User: The target is a chaperone DnaJ C-terminal domain-containing protein from Pentapetalae, possibly just one domain of it.

Target sequence: MPNENNFSVLMQVADDPVFVREGADVYVDANISFTQAILGGKVEVPTLSGKTQVNIPKGVQPGQLVVLRGKGLSKHGFLVDHGDQYVRFCINFPTAINERQHAILEEFAKEEINNQNDTSSEGNCFSSSMDRSDV

Starting nanobody: QVKLEESGGGLVQAGGSLRLSCAASGSTSSIISMGWFRQAPGKEREFVADIFFPGDSPYYADSVKGRFTIYRDNYKNTVYLQMNSLKPEDTAVYYCNAMGYGSGEHYWGQGTQVTVSS

In silico complex, binder last:
């Protein structure tokens, strides 16, 4: 599976299972950037029957799920009836930014202070195990 | 293009044990789960157990939980069903089933008879 060149390329294409089963349902993580989380967009995710594009809701929160109806495993007893696939958004933040990005973020921060202050509702919630945990 | 070959069926007394095997051949790299269904005379085919290859995650029908164990060979495309404490109600033709990743297709074996005498 091709991976965006976010670094750690070999980790992103590891042979480990991308799906986690819960009964007839399956779960898959989708890594997105923080700008995609704020602005929305599309991301390609794997399903048991191939890849599909999933809309990223504007303002999606870390760990928020989107349901792909009928993309899970066969429900027991009936092969034509399937469980669902859940896509969990894992939001990645850059650890290094360039001078222009820094200036843009400073302007954004000024606008936050002028507007409604917002505390991160999820606190110290980190993304999935695909987070850069290389120490 | 995936072929499934079952073995291990036979006649056993109630309370006995059998182990079914299902070996997959052909385009097996696309298989994402394997499992077992059974069909008793005059009844519809029903799910018994399967194993989802990611995470080696087994799942069982309520009627067999605690008596049957599904597992696979880490080096082969072979799935086993260990059947303990067999009951006459377990008498059926047991079919191996595999699901292909990407295609969503299901492949079936020819079936193996299990007969549990009282």
């Amino acid at each position: 599976m091709p991976n965006e060149n976010n670094f750690s390329v070999l980790m992103q294409v590891a042979d480990d299972p991308v799906f986690v089963r819960e009964g007839a349902d399956v779960y898959v993580d989708a890594n997105i950037s923080f700008t995609q989380a704020i602005l929305g967009g599309k991301v390609e995710v794997p399903t048991l029957s191939g890849k599909t594009q999933v809309n990223i809701p504007k303002g999606v929160q870390p760990g928020q799920l989107v349901v792909l109806r009928g993309k899970g495993l066969s429900k027991h007893g009936f092969l034509v009836d399937h469980g669902d696939q859940y896509v969990r958004f894992c939001i990645n933040f850059p650890t290094a930014i360039n001078e222009r990005q820094h200036a843009i973020l400073e302007e954004f921060a000024k606008e936050e202070i002028n507007n409604q202050n917002d505390t991160s509702s999820e606190g110290n919630c980190f993304s999935s195990s695909m987070d850069r945990s290389d120490v | 293009q995936v072929k499934l070959e079952e073995s291990g069926g036979g006649l056993v007394q109630a309370g006995g044990s059998l182990r079914l095997s299902c070996a997959a051949s052909g385009s097996t790299s696309s298989i994402i789960s394997m499992g077992w269904f059974r069909q008793a005379p005059g009844k519809e085919r029903e799910f018994v157990a399967d194993i989802f290859f990611p995470g080696d995650s087994p799942y069982y029908a309520d009627s067999v939980k605690g008596r049957f164990t599904i597992y696979r060979d880490n080096y082969k495309n072979t799935v086993y069903l260990q059947m303990n404490s067999l009951k006459p109600e377990d008498t059926a033709v047991y079919y191996c089933n595999a699901m292909g990743y990407g295609s969503g297709e299901h492949y079936w074996g020819q079936g193996t008879q299990v007969t549990v005498s009282s």

All structures here are modeled, so every effect on binding is a prediction, not a measurement.

Numbering each chain sequentially, what does valine in place of the nanobody's Ser29 do?

Expert: It is predicted to bind better and becomes the baseline. Ser29, in CDR1, has no steady contact, and valine only grazes the target's Gln12. The pose shifts, however, and the binder's Ser30 and Ile31 gain hydrogen bonds to Gln12, the latter backbone to backbone. The benefit is probably indirect, through how the loop sits.

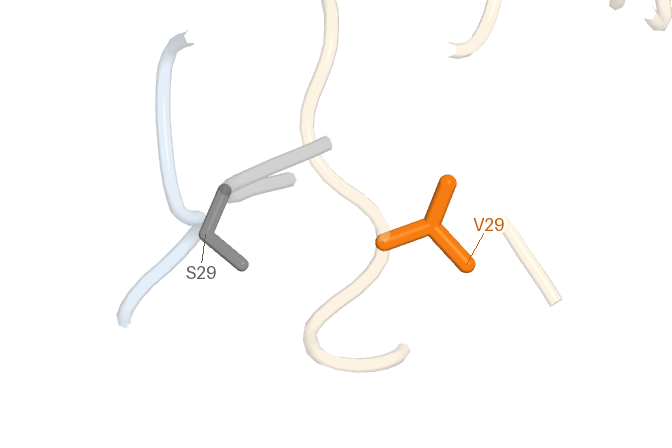
Valine in place of Ser29, with the old binder laid onto the new pose; close-ups show old side chains in gray, new ones in orange and target residues in blue, though none is near enough here. The close-ups each come from a single predicted structure, whose polar contacts are dashed; some don't hold up in repeat predictions, and the text doesn't count them.

User: What about tryptophan in place of Phe52?

Expert: It scores far below the baseline, and the model cannot place it confidently. Phe52, in CDR2, nestles among the target's Phe19, Arg21, Val26, Leu48 and Leu73. This mostly hydrophobic site may be too snug for a double ring.

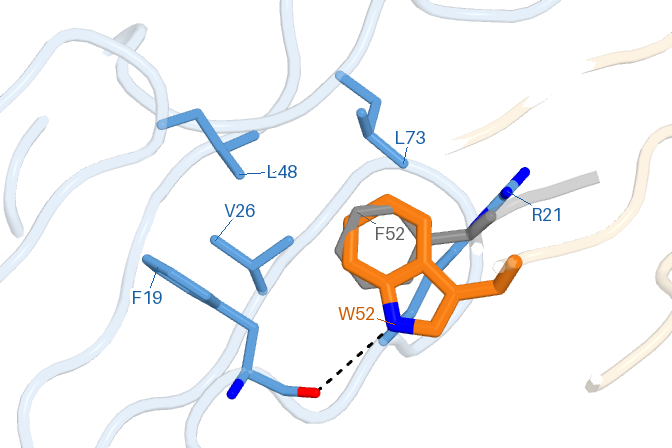
Tryptophan in place of Phe52, with target Phe19, Arg21, Val26, Leu48 and Leu73.

User: And tyrosine in place of Ser27?

Expert: The prediction is essentially level, so the baseline stays. Serine at this CDR1 position has no steady partner. Tyrosine rests against the target's Phe7, but the binder's Ser30 loses its hold on Gln12, and the two effects may cancel.

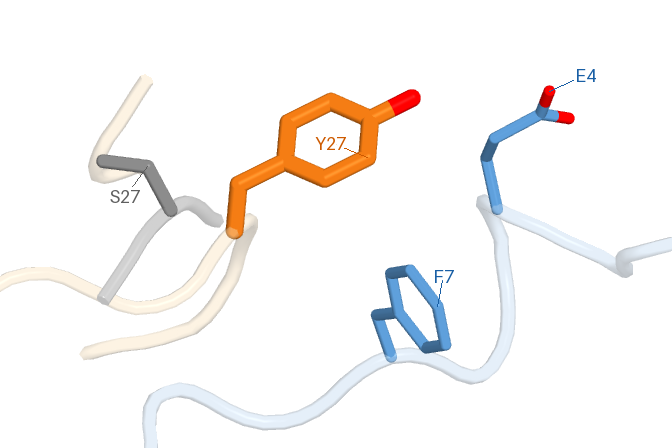
Tyrosine in place of Ser27, with target Glu4 and Phe7.

User: How do glutamine in place of Ser57 and serine in place of Gly102 fare together?

Expert: The pair is computed to be highly unfavorable, with no reliable pose. In the baseline, both positions hydrogen-bond through their backbones: Ser57 in CDR2 to the target's Arg21, and Gly102 in CDR3 to the backbone of Leu48 and Gly50. Larger side chains could hinder such close approaches, though either change might be responsible.

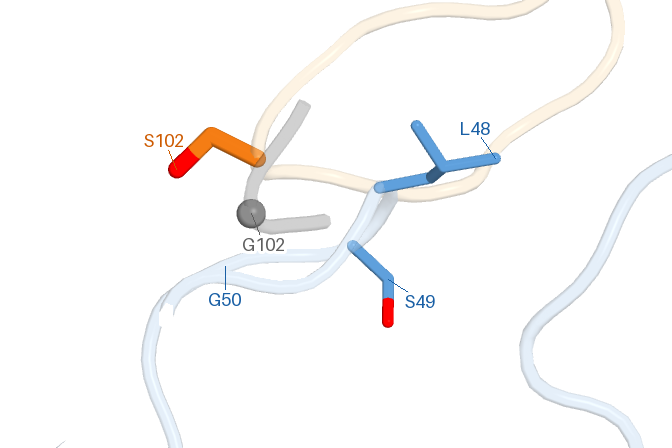
Serine in place of Gly102, with target Leu48, Ser49 and Gly50.

User: What happens with tyrosine in place of Ser103?

Expert: Predicted binding is much worse, and no dependable pose emerges. Ser103, in CDR3, only brushes the target's Leu48 and Ser49. Light contact need not mean spare room, and a bulky ring may crowd the loop.

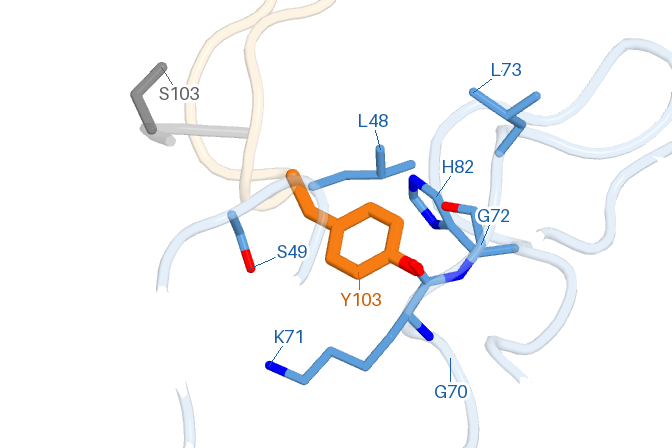
Tyrosine in place of Ser103, laid onto the earlier pose, with target Leu48, Ser49, Gly70 through Leu73 and His82.

User: What does arginine in place of Gly55 do?

Expert: It is predicted to stabilize the complex and joins the baseline. Gly55, in CDR2, makes no steady contact. Arginine hydrogen-bonds to the backbone of the target's Pro17 and lies against Val20. Its long hydrocarbon stem and polar tip seem suited to a spot offering both a nonpolar side chain and an accessible backbone.

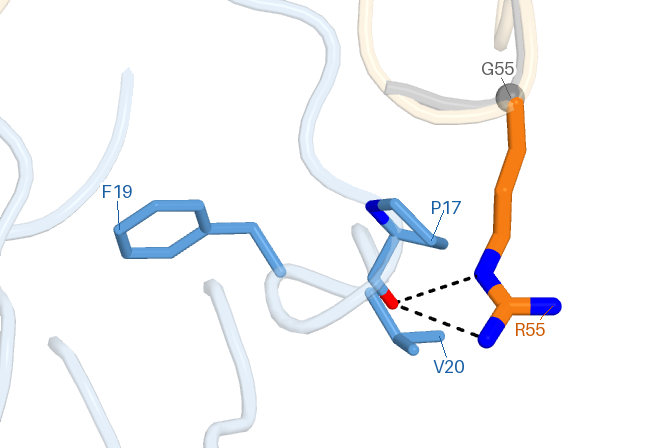
Arginine in place of Gly55, with target Pro17, Phe19 and Val20.

User: And lysine in place of Tyr59?

Expert: That comes out far behind in the prediction, without a trustworthy pose. Tyr59, in CDR2, leans on the target's Arg21 and Gly23. Lysine removes the ring and brings a positive charge near Arg21, which may repel it.

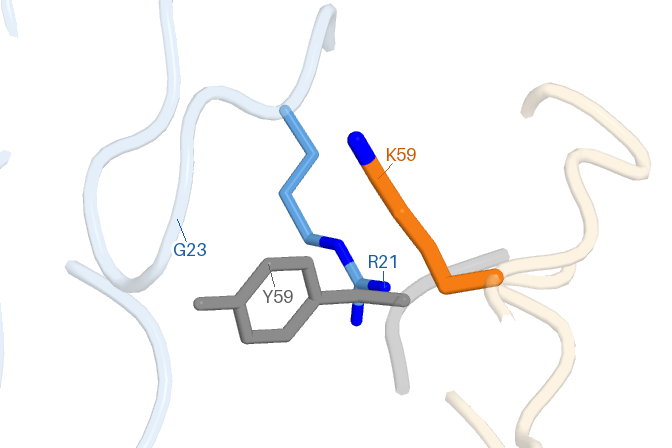
Lysine in place of Tyr59, with target Arg21 and Gly23.

User: How about tyrosine in place of Pro54?

Expert: The change is predicted to destabilize the complex severely, leaving the pose uncertain. Pro54 fits against the target's Asp15, Asp16 and Phe19. Proline is compact and restricts the backbone, so tyrosine may both overfill the site and loosen CDR2.

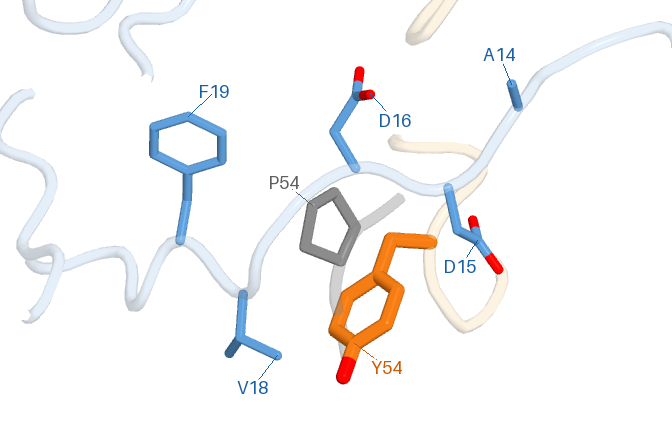
Tyrosine in place of Pro54, with target Ala14, Asp15, Asp16, Val18 and Phe19.

User: What comes of phenylalanine in place of Tyr59, with arginine in place of Gly104?

Expert: Together they score above the baseline in the prediction, and both carry forward. Gly104, in CDR3, just skims the target's Leu48 and Ser49. Arginine stretches along Leu48, Lys71 and His82, hydrogen-bonding to Ser49 and the backbone of Gly70 and Gly72. Phe59 keeps a ring but only faint contact with the target's Arg21.

Elsewhere, the binder's Tyr101 gains a hydrogen bond to the backbone of target Thr47, while Ile32, Met99 and His106 lose their respective contacts with Phe19, Leu48 and His82. Arginine's network is a plausible explanation, but this round cannot separate the two changes.

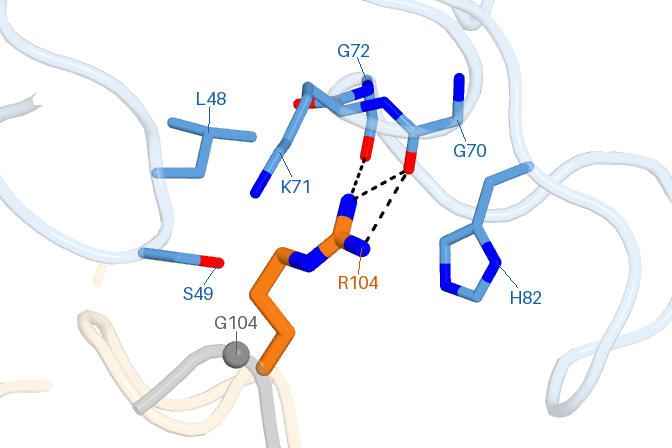
Arginine in place of Gly104, with target Leu48, Ser49, Gly70, Lys71, Gly72 and His82.

User: What about arginine in place of Asp50, plus glycine in place of Phe53?

Expert: This variant is predicted to bind far worse, and its placement is unresolved. Asp50 forms a salt bridge with the target's Arg21, which arginine would turn into a meeting of like charges. Glycine removes the ring that covers the target's Val13 and Asp15. Either CDR2 change could account for the drop.

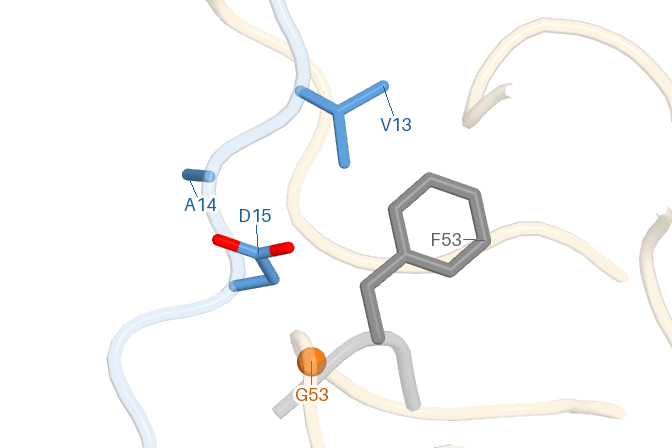
Glycine in place of Phe53, laid onto the earlier pose, with target Val13, Ala14 and Asp15.

User: And lysine in place of His106?

Expert: It is computed to be strongly unfavorable, with no convincing pose. His106, in CDR3, hydrogen-bonds to the target's Ser74. A flexible, charged lysine may not reproduce the ring's geometry, though one bond hardly explains so large a loss.

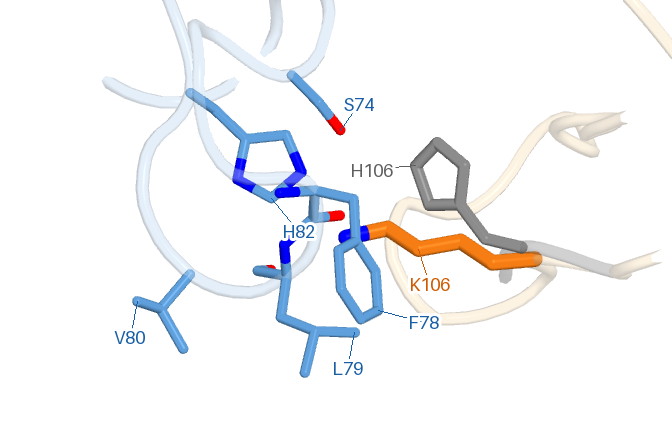
Lysine in place of His106, laid onto the earlier pose, with target Ser74, Phe78, Leu79, Val80 and His82.

User: How does the round with tryptophan in place of Val29 and aspartate in place of Ser57 go?

Expert: It falls far behind in the prediction and yields no firm pose. Val29 lightly touches the target's Met11 and Gln12, and tryptophan's bulk could unsettle CDR1. Aspartate might attract the target's Arg21, but could also disturb the backbone hydrogen bond Ser57 makes to it. Neither change is isolated.

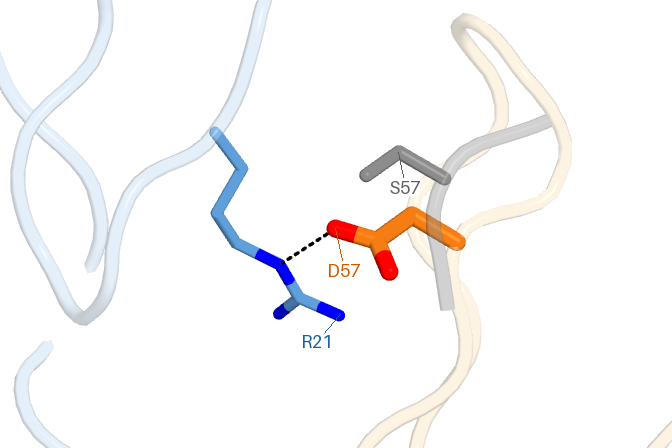
Aspartate in place of Ser57, with target Arg21.

User: What about leucine in place of Phe53, with glycine in place of Arg104?

Expert: The predicted score is far below the baseline. Leucine keeps the target's Val13 but loses Asp15. Glycine gives up arginine's hydrogen bonds and only skims the target's Leu48 and Ser49. The pose shifts, costing CDR1 hydrogen bonds to Gln12 and Ala14. The binder's Met99 and His106 regain their earlier contacts, apparently too little compensation for the two changes.

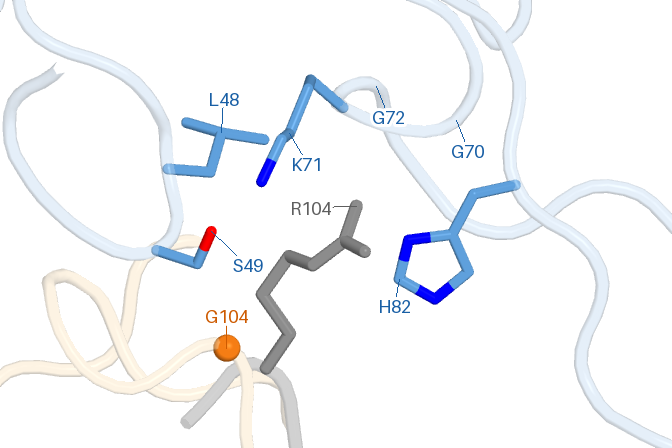
Glycine in place of Arg104, with target Leu48, Ser49, Gly70, Lys71, Gly72 and His82.

User: What does arginine in place of Ser30 do?

Expert: It is predicted to destabilize the complex greatly. Ser30 sits against the target's Gln12 and hydrogen-bonds to it, whereas arginine merely brushes Gln12, Val13 and Ala14. The binder's Ile31 also loses its backbone bond to Ala14, and Val2 and Phe53 lose contact with Met11 and Asp15 respectively. A small polar residue seems to let CDR1 lie closer.

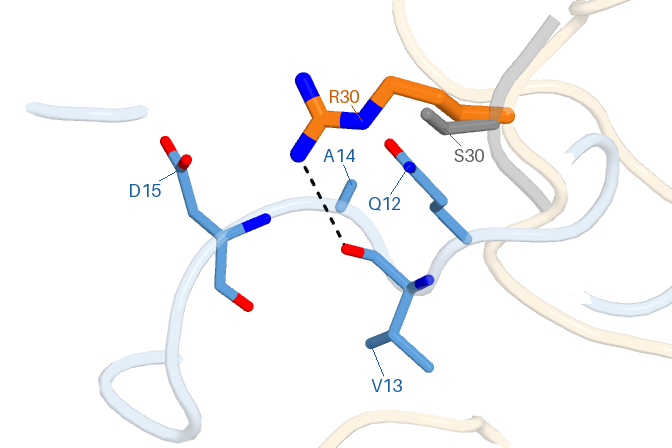
Arginine in place of Ser30, with target Gln12, Val13, Ala14 and Asp15.

User: And alanine in place of Thr28, with leucine in place of Phe53?

Expert: Binding is predicted to be much worse. Thr28, in CDR1, has no steady contact, and alanine only grazes the target's Val9. Leu53 again holds Val13 without Asp15. The binder's Pro54 slips off Asp15 and Asp16, and Ser30 loses its hydrogen bond to Gln12. Every variant lacking Phe53 fares badly, suggesting that its ring matters, but each carries a second change.

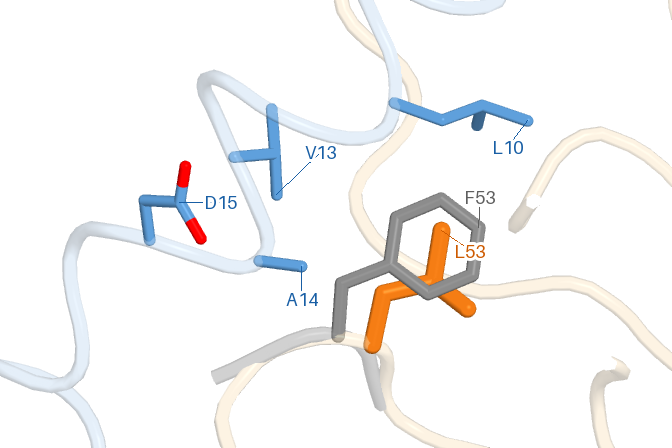
Leucine in place of Phe53, with target Leu10, Val13, Ala14 and Asp15.

User: How about threonine in place of Tyr101?

Expert: The computed effect is very unfavorable. Tyr101, in CDR3, spans the target's Ala14, Phe19 and Leu48 and hydrogen-bonds to the Thr47 backbone. Threonine seems too short, making only slight contact with Ala14 and Leu48. The binder's Phe53, Arg55 and Arg104 each lose a contact too.

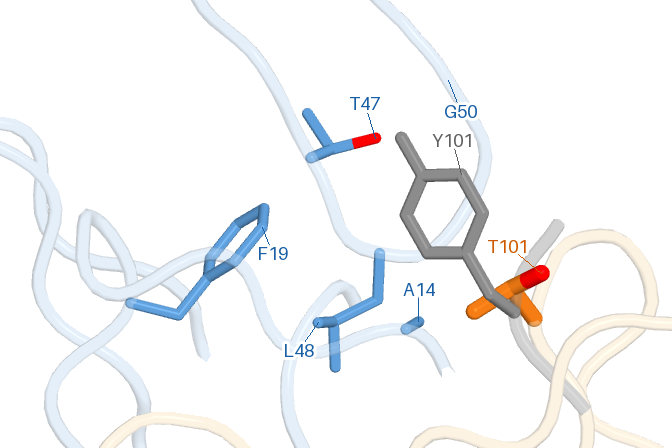
Threonine in place of Tyr101, with target Ala14, Phe19, Thr47, Leu48 and Gly50.

User: And histidine in place of Tyr101?

Expert: It also scores far below the baseline, with no well-defined pose predicted. Histidine is aromatic, but shorter and more polar. Like threonine, it probably cannot both cover the hydrophobic patch and reach the target's Thr47.

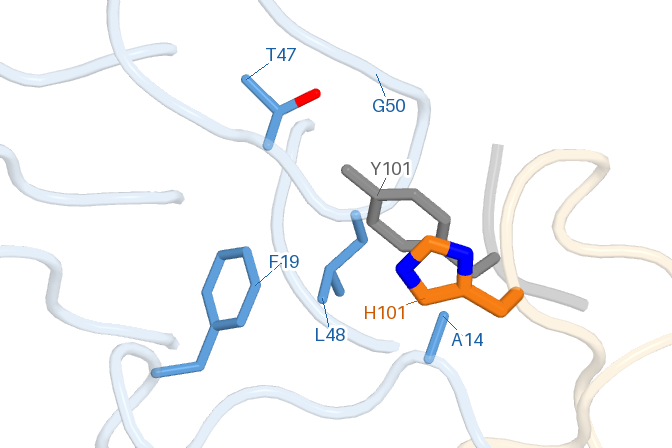
Histidine in place of Tyr101, with target Ala14, Phe19, Thr47, Leu48 and Gly50.

User: What does tryptophan in place of Ser27 do?

Expert: It is predicted to bind worse. Ser27 now brushes the target's Leu10, while tryptophan finds no steady partner. The binder's Phe52 gains contact with Val26, but Phe53 and Pro54 lose Asp15, and Arg55 no longer rests against Pro17. The contacts do not show why CDR2 is affected. Neither ring tried at position 27 helps.

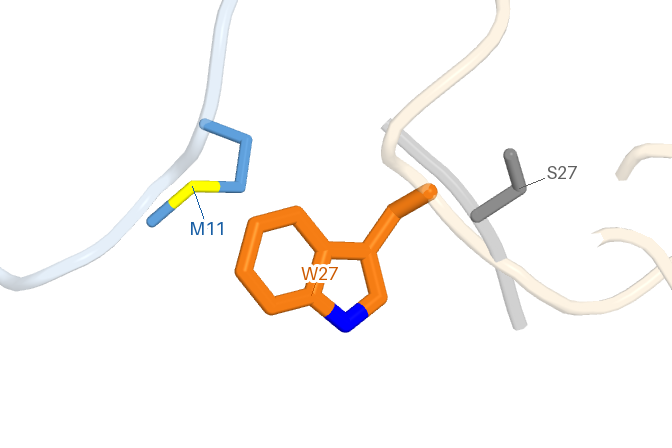
Tryptophan in place of Ser27, with target Met11.

User: Which design is best overall?

Expert: The one combining Val29, Arg55, Phe59 and Arg104. It is predicted to bind far better than the start, with moderate confidence in the modeled interface.

Final nanobody: QVKLEESGGGLVQAGGSLRLSCAASGSTVSIISMGWFRQAPGKEREFVADIFFPRDSPFYADSVKGRFTIYRDNYKNTVYLQMNSLKPEDTAVYYCNAMGYGSREHYWGQGTQVTVSS

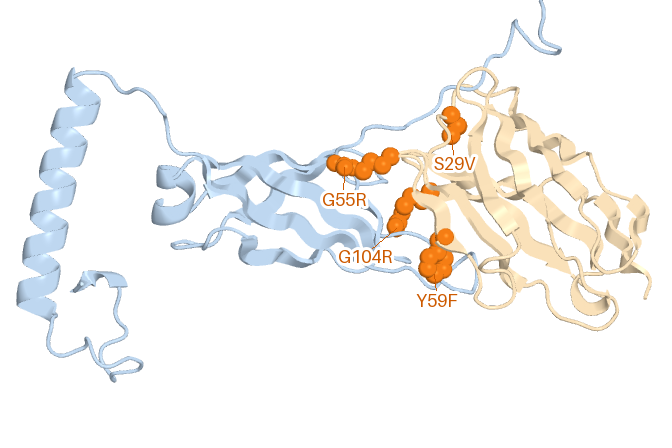
The final complex, with the target in pale blue, the binder in pale orange and side chains differing from the start as orange spheres.

User: What does this target want from a binder?

Expert: The predictions favor aromatic rings of the right size on the target's hydrophobic patch around Phe19 and Leu48, supplied by the binder's Phe52 and Tyr101. Beside them, compact Pro54 and, less certainly, Phe53 cover the target loop around Asp15. In CDR1, Val29 and a small, polar Ser30 go with a pose that lets Ile31 pair with the target's backbone.

The favored design meets the target's Arg21 with acidic Asp50 and small Ser57, keeps Gly102 close to the backbone of target Leu48, and uses His106 to hydrogen-bond to Ser74. Arginine appears useful where it can reach the target's backbone, at binder position 55 and probably 104.

The predictions argue against extra bulk at binder positions 30, 52, 54 and 103, smaller residues at 101, lysine at 106 and positive charge near the target's Arg21. Large rings at position 27 bring no predicted gain.